# A nanobody against an Arthrobacter acetyltransferase

The target was an acetyltransferase from an unclassified Arthrobacter, possibly a single domain of the protein.

Target sequence: MTTISESIPPTAEALTLYAAVGWTAYTRDPARLERSLAGSHLVLTARDDAGTLLGLARTVSDGESICYLQDILVAPAARRSGIGRALLQDIRHRYQQCMFLALTTDAEGTPDATGSHPFYASMGFRRHADLGLAAFGLRP

Starting nanobody: QVQLQESGGGLVQAGGSLRLSCAASGSIISDYDITWYRQAPGKQREWVATMLPDGNEVYASSVEGRFTLSRDNAKNTVYLQMNSLKPEDTAVYYCNLFKDAEDYWGQGTQVTVSS

The two are predicted to dock like this:
């Protein structure tokens, strides 16, 4: 049984989860991760009966015009348990009044895209191009 | 043509129990994410609990330990057993089936918990 809470986990727990999924940019700078979680509009955690952190999702949003799904991650041992779907379903409904829900994910043709693209499509997301949009980014 | 019919709502005193039912037609409920939502007057719709096709259950922290999902595949029905009810559980409760970017909703059943 898994429980989803609106909560910011202790930074040490968060670091363990981010490290387990290989997101080393965050694990190299714990203070940045801590500030990123604190600055998020919403942080959801998924925990098992023992209290183990199995998943996390976080958003950046004004609550009105846009919700950006910045992170969604599930511990490798807990994948295929539906936790990622439950987190994203909760977010979809919390932000159903926003004009736009957006994310960026793995580029087409990369190994990780074979899992992530079907996942987001099954949850009702379409590619930005299919919505008449293009996504631009800059690495400062 | 999936149709959902919620039932089992009513008026109950704090500390009491109710069992909500969601009967489905036009689909096989075990193929879907089955979710209960609730909406109190003047509030946004709130996710309560989800049963996944493999039987895994996920609960909001506000109801964990008090609410329990169950499913009867022969009756194509999902249940929400609500124990230790509090006035803040007062809401219209909605059943939702979700698969492949498609949502199906019932009309909702009112639950009122008095002090």
């Amino acid at each position: 049984m898994t429980t989803i809470s609106e909560s910011i986990p202790p930074t040490a727990e968060a670091l363990t989860l981010y490290a387990a999924v290989g997101w080393t940019a965050y694990t190299r700078d714990p203070a940045r991760l801590e500030r990123s979680l604190a600055g998020s509009h919403l942080v959801l955690t998924a925990r098992d009966d023992a209290g183990t952190l199995l998943g996390l999702a976080r958003t950046v949003s004004d609550g009105e015009s846009i919700c950006y799904l910045q992170d969604i991650l599930v511990a490798p041992a807990a994948r295929r348990s539906g936790i990622g779907r439950a987190l994203l379903q909760d977010i979809r409904h919390r932000y159903q009044q926003c004009m736009f829900l957006a994310l960026t994910t793995d580029a087409e043709g990369t190994p990780d895209a074979t899992g992530s693209h079907p996942f987001y499509a099954s949850m009702g997301f379409r590619r930005h191009a299919d919505l008449g949009l293009a996504a631009f980014g800059l690495r400062p | 043509q999936v149709q959902l019919q919620e039932s089992g709502g009513g008026l109950v005193q704090a500390g009491g129990s109710l069992r909500l039912s969601c009967a489905a037609s036009g689909s096989i409920i075990s193929d879907y994410d089955i979710t209960w939502y609730r909406q109190a007057p003047g509030k946004q719709r709130e996710w309560v609990a989800t049963m996944l096709p493999d039987g895994n259950e996920v609960y909001a922290s506000s109801v964990e330990g008090r609410f329990t999902l169950s499913r009867d595949n022969a009756k194509n029905t999902v249940y929400l057993q609500m124990n230790s009810l509090k006035p803040e559980d007062t809401a219209v409760y909605y059943c939702n089936l979700f698969k492949d970017a498609e949502d199906y909703w019932g009309q909702g059943t009112q639950v009122t918990v008095s002090s």

The site comprised the target's N-terminal strand (T2 to S5), the R80 to G82 loop, the helix from I83 to R94, and a patch around S122 and M123. Nanobody residues are numbered sequentially, not by an antibody scheme. Nothing was measured: all structures and outcomes here were computed.

At the start, binder residues E57, Y59 and S61 paired with the backbone of the target's strand. Binder D33 and D103 formed salt bridges with target R85 and R92, respectively, and the framework residues Y37, W47 and W105 lay against the long helix. Each step was compared with the template, meaning the best design up to that point.

## CDR3 and the CDR2 strand

Step 1 combined F98Y, D100V and D103G in CDR3, and the variant showed greatly reduced predicted binding. Binder F98 had packed against target Q89, R92 and M123, D100 had grazed S122, and D103 had paired with R92. The variant could not be placed reliably on the target. Glycine cannot form that salt bridge, but the loss could not be assigned to any one substitution.

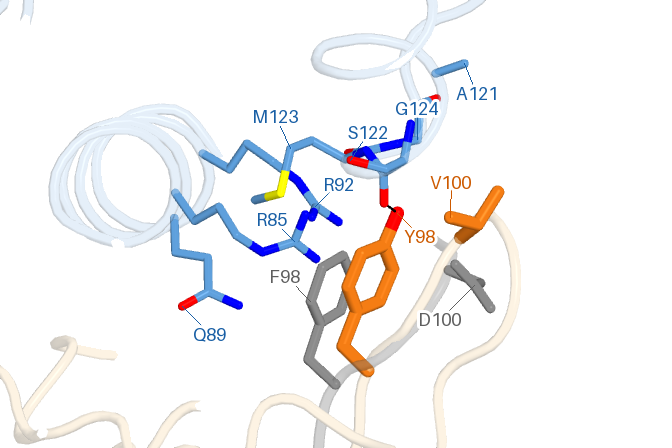
F98Y and D100V near target Q89, R92, S122 and M123, with old side chains gray, new ones orange and target residues blue. Throughout, dashed lines are the polar contacts of just the one model drawn; the discussion ignores those that don't recur across predictions.

In step 2, V58L in CDR2 likely intensified engagement with the target. Valine had sat among target T2, I4 and A86, where the strand meets the helix. Leucine kept these neighbors and also reached I83, suggesting that its extra carbon filled a hydrophobic recess more completely. This variant became the template.

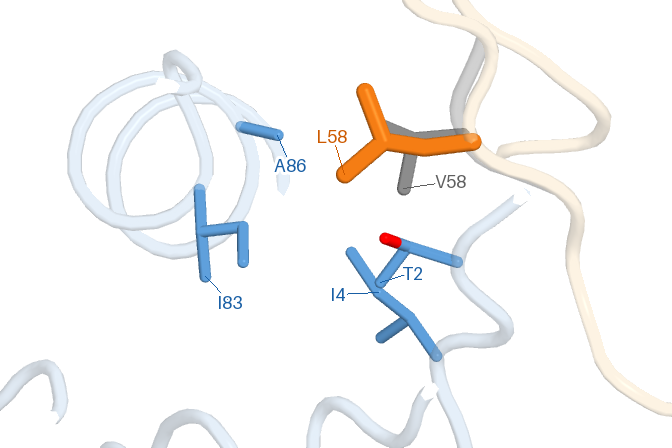
V58L beside target T2, I4, I83 and A86.

Step 3 introduced D54N, L58I and A101G, which left predicted affinity about the same. In CDR2, N54 only brushed target R80, as the aspartate had, and I58 touched the same residues as leucine. In CDR3, G101 lacked alanine's backbone hydrogen bond to target S122, and binder E57 lost its backbone bond to T2. These bonds may have mattered little, or their loss may have been offset. The template was retained.

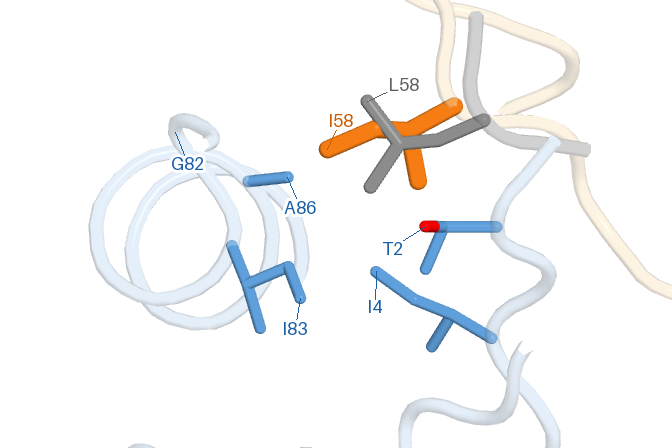
L58I among target T2, I4, G82, I83 and A86.

In step 4, L52F, L58I and A101G together appeared to boost modelled binding. L52 in CDR2 had touched only target G82, whereas the phenylalanine extended to R85 and A86. I58 added G82 to its contacts, G101 kept the backbone bond to S122, and E57 again lost its bond to T2. The comparison with step 3 pointed toward the ring's broader cover of the helix, although L52F was not tested alone. All three substitutions entered the template.

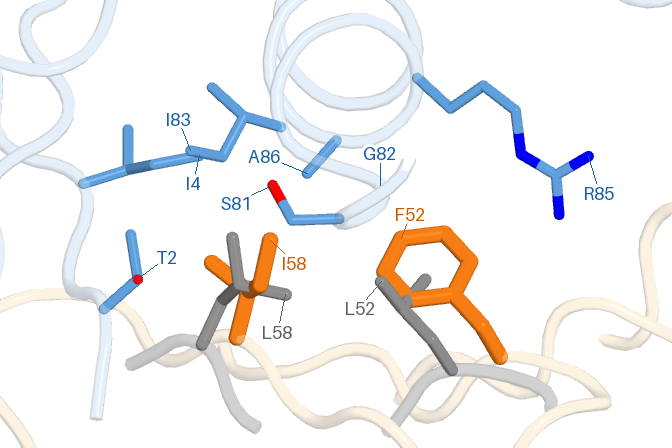
L52F and L58I with target T2, I4, G82, I83, R85 and A86.

## Around CDR3 and the long helix

With D100E in step 5, predicted binding appeared diminished. The aspartate had scarcely reached target S122, while the longer glutamate packed against it, and binder E64 picked up a contact with M1. These added contacts did not explain the decline, and D100 stayed.

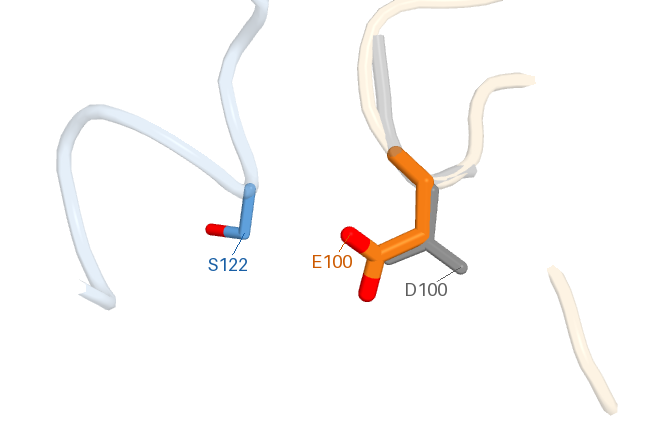
D100E next to target S122.

Step 6 tested F98Y alone, and the variant showed sharply reduced computed binding. The phenylalanine had rested on target Q89, R92 and M123, but no dependable complex emerged with tyrosine. The added hydroxyl may have crowded this space or been buried without a partner. This substitution could have sufficed for the loss in step 1, and it was dropped.

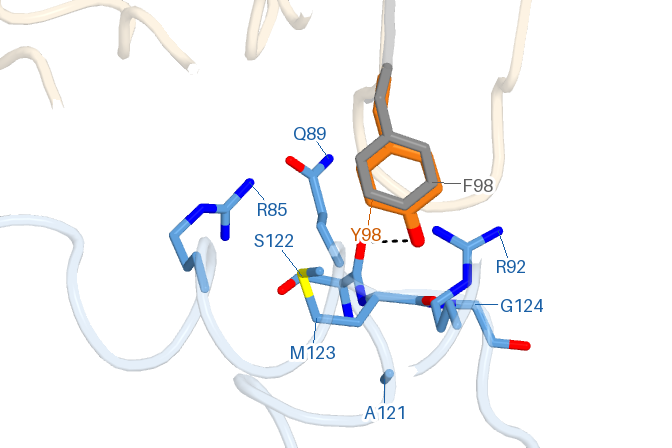
F98Y facing target Q89, R92 and M123.

In step 7, with T35L, I58L and D100S, engagement with the target likely faded severely. T35 in CDR1 and D100 had made only glancing contact with target Q89 and S122, respectively, and I58 had filled the recess. The variant had no trustworthy bound arrangement. Leucine had served at position 58 earlier, which cast suspicion on the other substitutions without isolating either. None was kept.

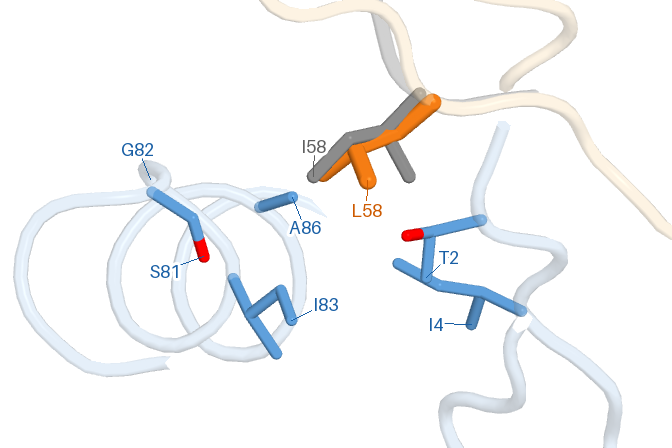
I58L near target T2, I4, G82, I83 and A86.

Step 8 introduced F98L, which raised predicted affinity. Leucine gave up the ring's contacts with target Q89 and R92 but still packed on M123. Meanwhile, binder Y37 gained hydrogen bonds to the side chain and backbone of Q89. A smaller hydrophobic residue seemingly let the helix settle against the framework, a reading that also fit the result with the larger tyrosine. This variant became the template.

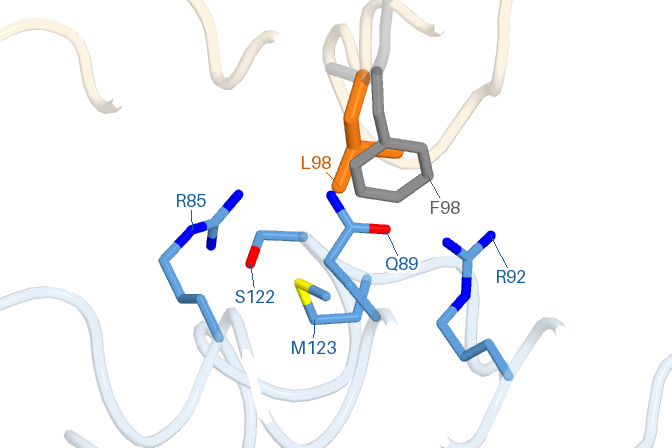
F98L with target Q89, R92 and M123.

## CDR2 at the junction of strand and helix

In step 9, I58V appeared to compromise modelled binding badly. Valine still touched target T2, I4 and A86 but fell short of G82 and I83. Although binder F52 made contact with A86, the hydrogen bonds from Y37 to the Q89 backbone and from N56 to the S81 backbone disappeared. As in step 2, filling the recess seemed important, perhaps also for aligning neighboring contacts. I58 stayed.

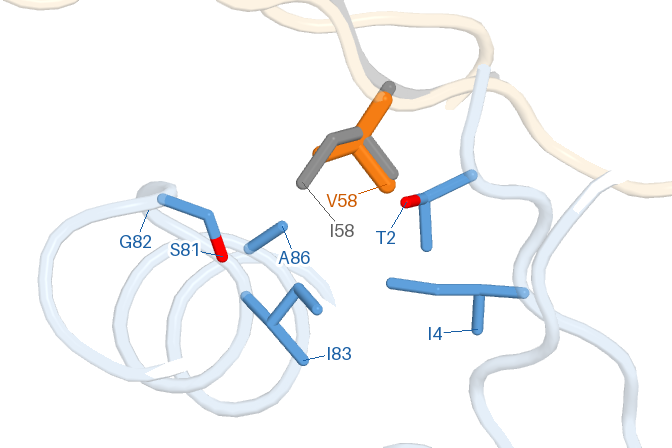
I58V amid target T2, I4, G82, I83 and A86.

With E57T in step 10, predicted binding appeared essentially unaffected. The glutamate had been in only marginal contact with target T2, and threonine made no persistent contact. This side chain probably contributed little to the interface, and the template was left unchanged.

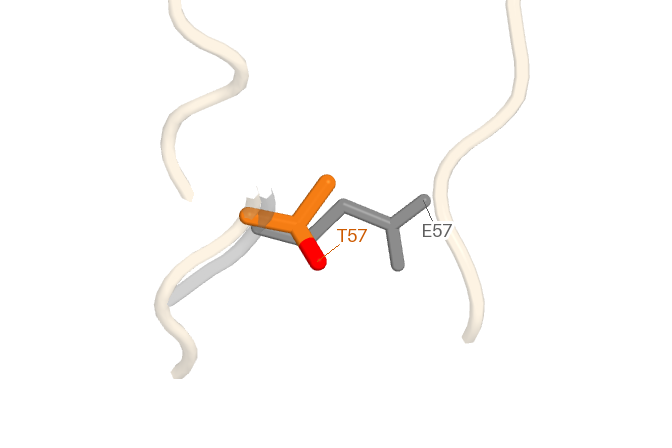
E57T, with no target residue close enough to be drawn.

The F52Y variant of step 11 showed much weaker predicted binding. Phenylalanine had lain over target G82 and R85, whereas the tyrosine variant could not be positioned with confidence. The start of the helix may have offered neither room nor a partner for the hydroxyl. The variant was set aside.

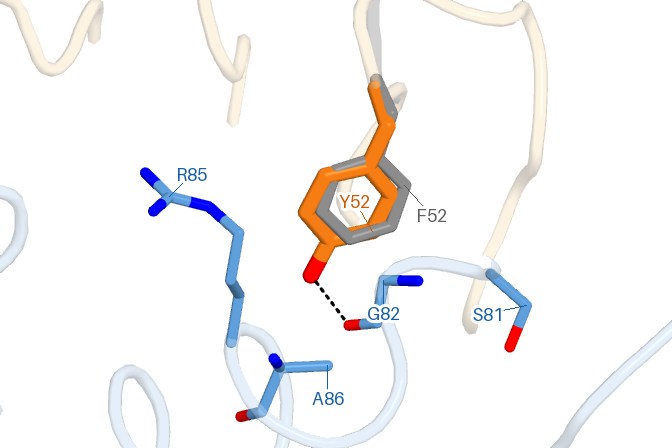
F52Y near target S81, G82, R85 and A86.

In step 12, N56D likely weakened engagement a great deal. Asparagine had hydrogen-bonded to the backbone of target S81, which aspartate merely skimmed. Binder Y37 also lost its bond to the Q89 backbone, and I58 slipped off G82. An amide can donate a hydrogen bond to a backbone carbonyl while a carboxylate cannot, which plausibly accounted for the result. N56 was kept.

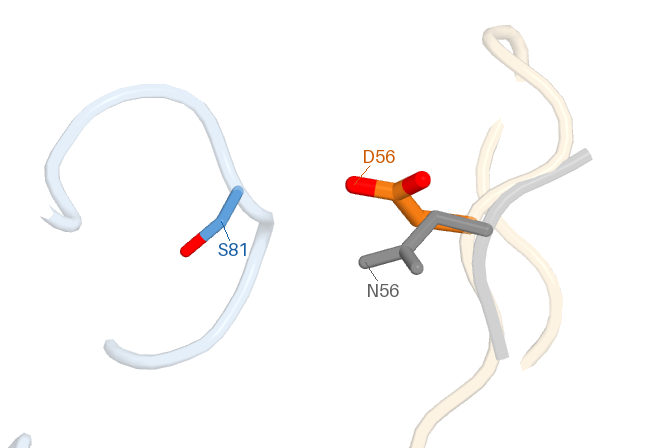
N56D beside target S81.

Step 13 introduced I58W, which lowered predicted affinity steeply. Isoleucine had fitted among target T2, I4, G82, I83 and A86, and no credible complex was obtained with tryptophan. A recess that suited leucine and isoleucine was probably too small for an indole. The template stood.

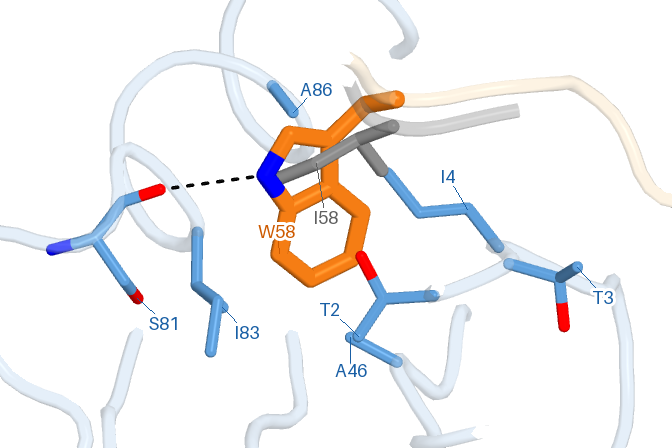
I58W against target T2, I4, I83 and A86.

In step 14, F52Q appeared to compromise computed binding heavily. Glutamine still packed on target G82 and formed hydrogen bonds to its backbone and to R85, where the ring had only packed. However, binder I58 lost contact with G82 and I83, and Y37 lost its bond to the Q89 backbone. The new polar bonds apparently could not replace a hydrophobic surface that supported the surrounding fit, and F52 remained.

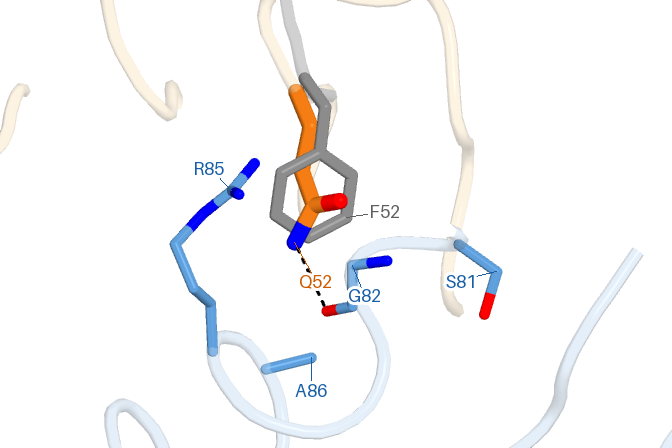
F52Q with target S81, G82, R85 and A86.

With F52W in step 15, predicted binding appeared strongly diminished. The phenylalanine's packing on target G82 and R85 gave way to a complex too uncertain to interpret. Together with the tyrosine result, this suggested little room for anything larger than a phenyl ring. The substitution was not adopted.

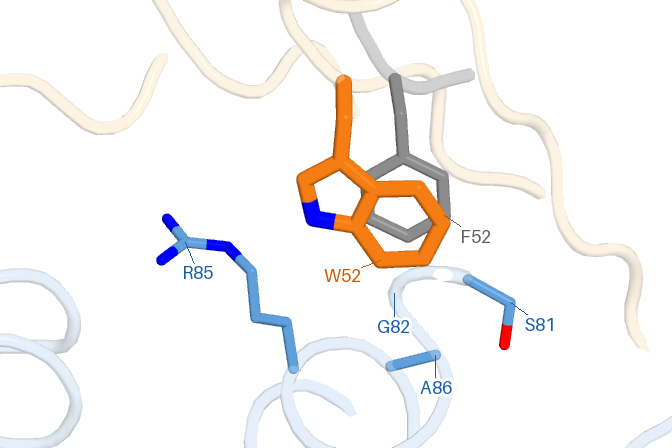
F52W near target S81, G82, R85 and A86.

## CDR2 together with CDR3

Step 16 combined E57T, I58V and L98F, and the variant showed far lower modelled binding. T57, like the glutamate, hardly touched target T2. V58 withdrew from G82 and I83, F52 touched A86, and F98 returned to Q89 and R92. Binder Y37 lost its hydrogen bonds to Q89, and N56 lost its bond to S81. This agreed with steps 8 and 9, which had disfavored F98 and V58 separately. The template was retained.

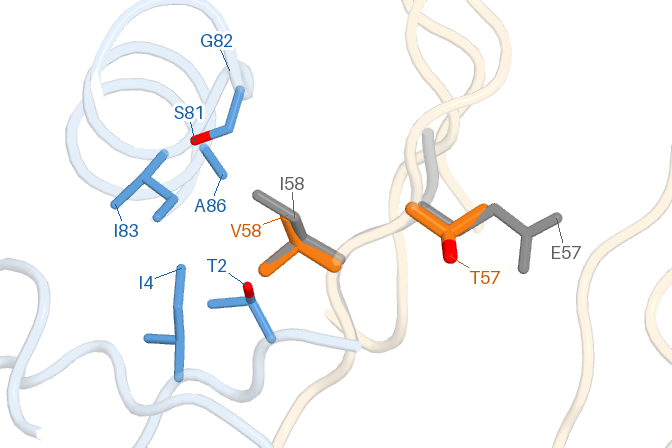
I58V and E57T, with target T2, I4, G82, I83 and A86.

In step 17, with F52L, I58V and L98F, engagement likely fell substantially. All three positions reverted to their starting residues. L52 touched target G82 but no longer R85, V58 missed G82 and I83, and F98 again covered Q89 and R92 while Y37 lost its bonds to Q89. The decline was consistent with undoing the earlier packing changes, and the variant was discarded.

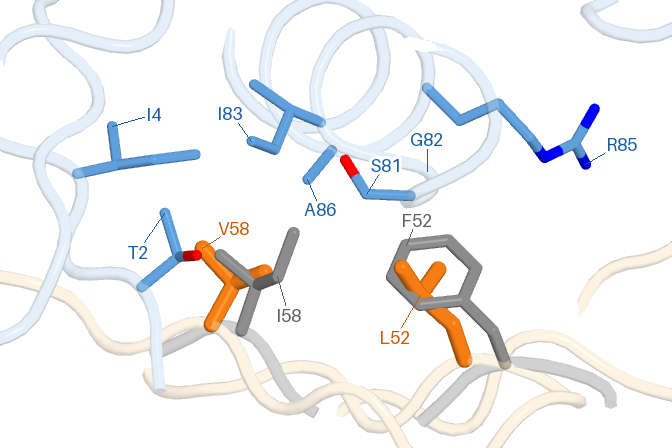
I58V and F52L with target T2, I4, G82, I83, R85 and A86.

## The interface as a whole

The best design was the template from step 8, carrying L52F, V58I, F98L and A101G relative to the start. Its predicted binding was far better than that of the starting nanobody, and its interface was modelled with confidence.

Final nanobody: QVQLQESGGGLVQAGGSLRLSCAASGSIISDYDITWYRQAPGKQREWVATMFPDGNEIYASSVEGRFTLSRDNAKNTVYLQMNSLKPEDTAVYYCNLLKDGEDYWGQGTQVTVSS

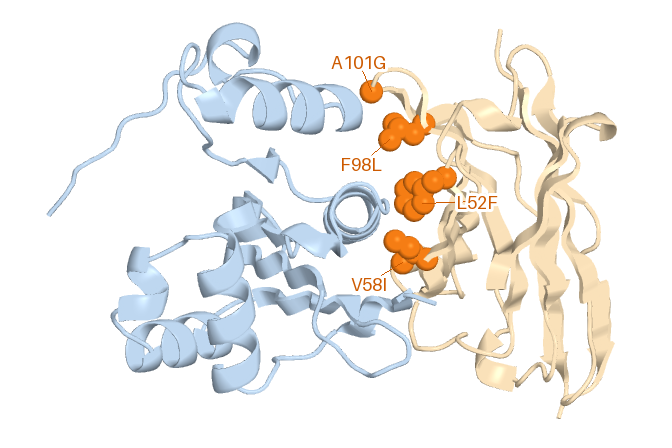
The final complex, with the target pale blue, the binder pale orange and side chains that differ from the start as orange spheres.

The predictions favored closely sized hydrophobic side chains at binder positions 52, 58 and 98. Position 58 suited isoleucine or leucine, long enough to reach target I83, while valine seemed too short and tryptophan too bulky. Position 52 favored phenylalanine over target G82 and R85, and rejected tyrosine, tryptophan and glutamine. Position 98 favored leucine against target M123, apparently leaving Y37 free to bond with Q89. Tyrosine was strongly disfavored there.

Among polar residues, the predictions favored asparagine over aspartate at position 56, facing the target S81 backbone, and aspartate over glutamate at 100. Position 57 tolerated threonine. The strand pairing through binder Y59 and S61, the D33 and D103 salt bridges, and the helix packing of W47 and W105 persisted from start to finish, though none was tested alone. Overall, the predictions favored a snug fit that preserved neighboring hydrogen bonds over extra bulk or added contacts for their own sake.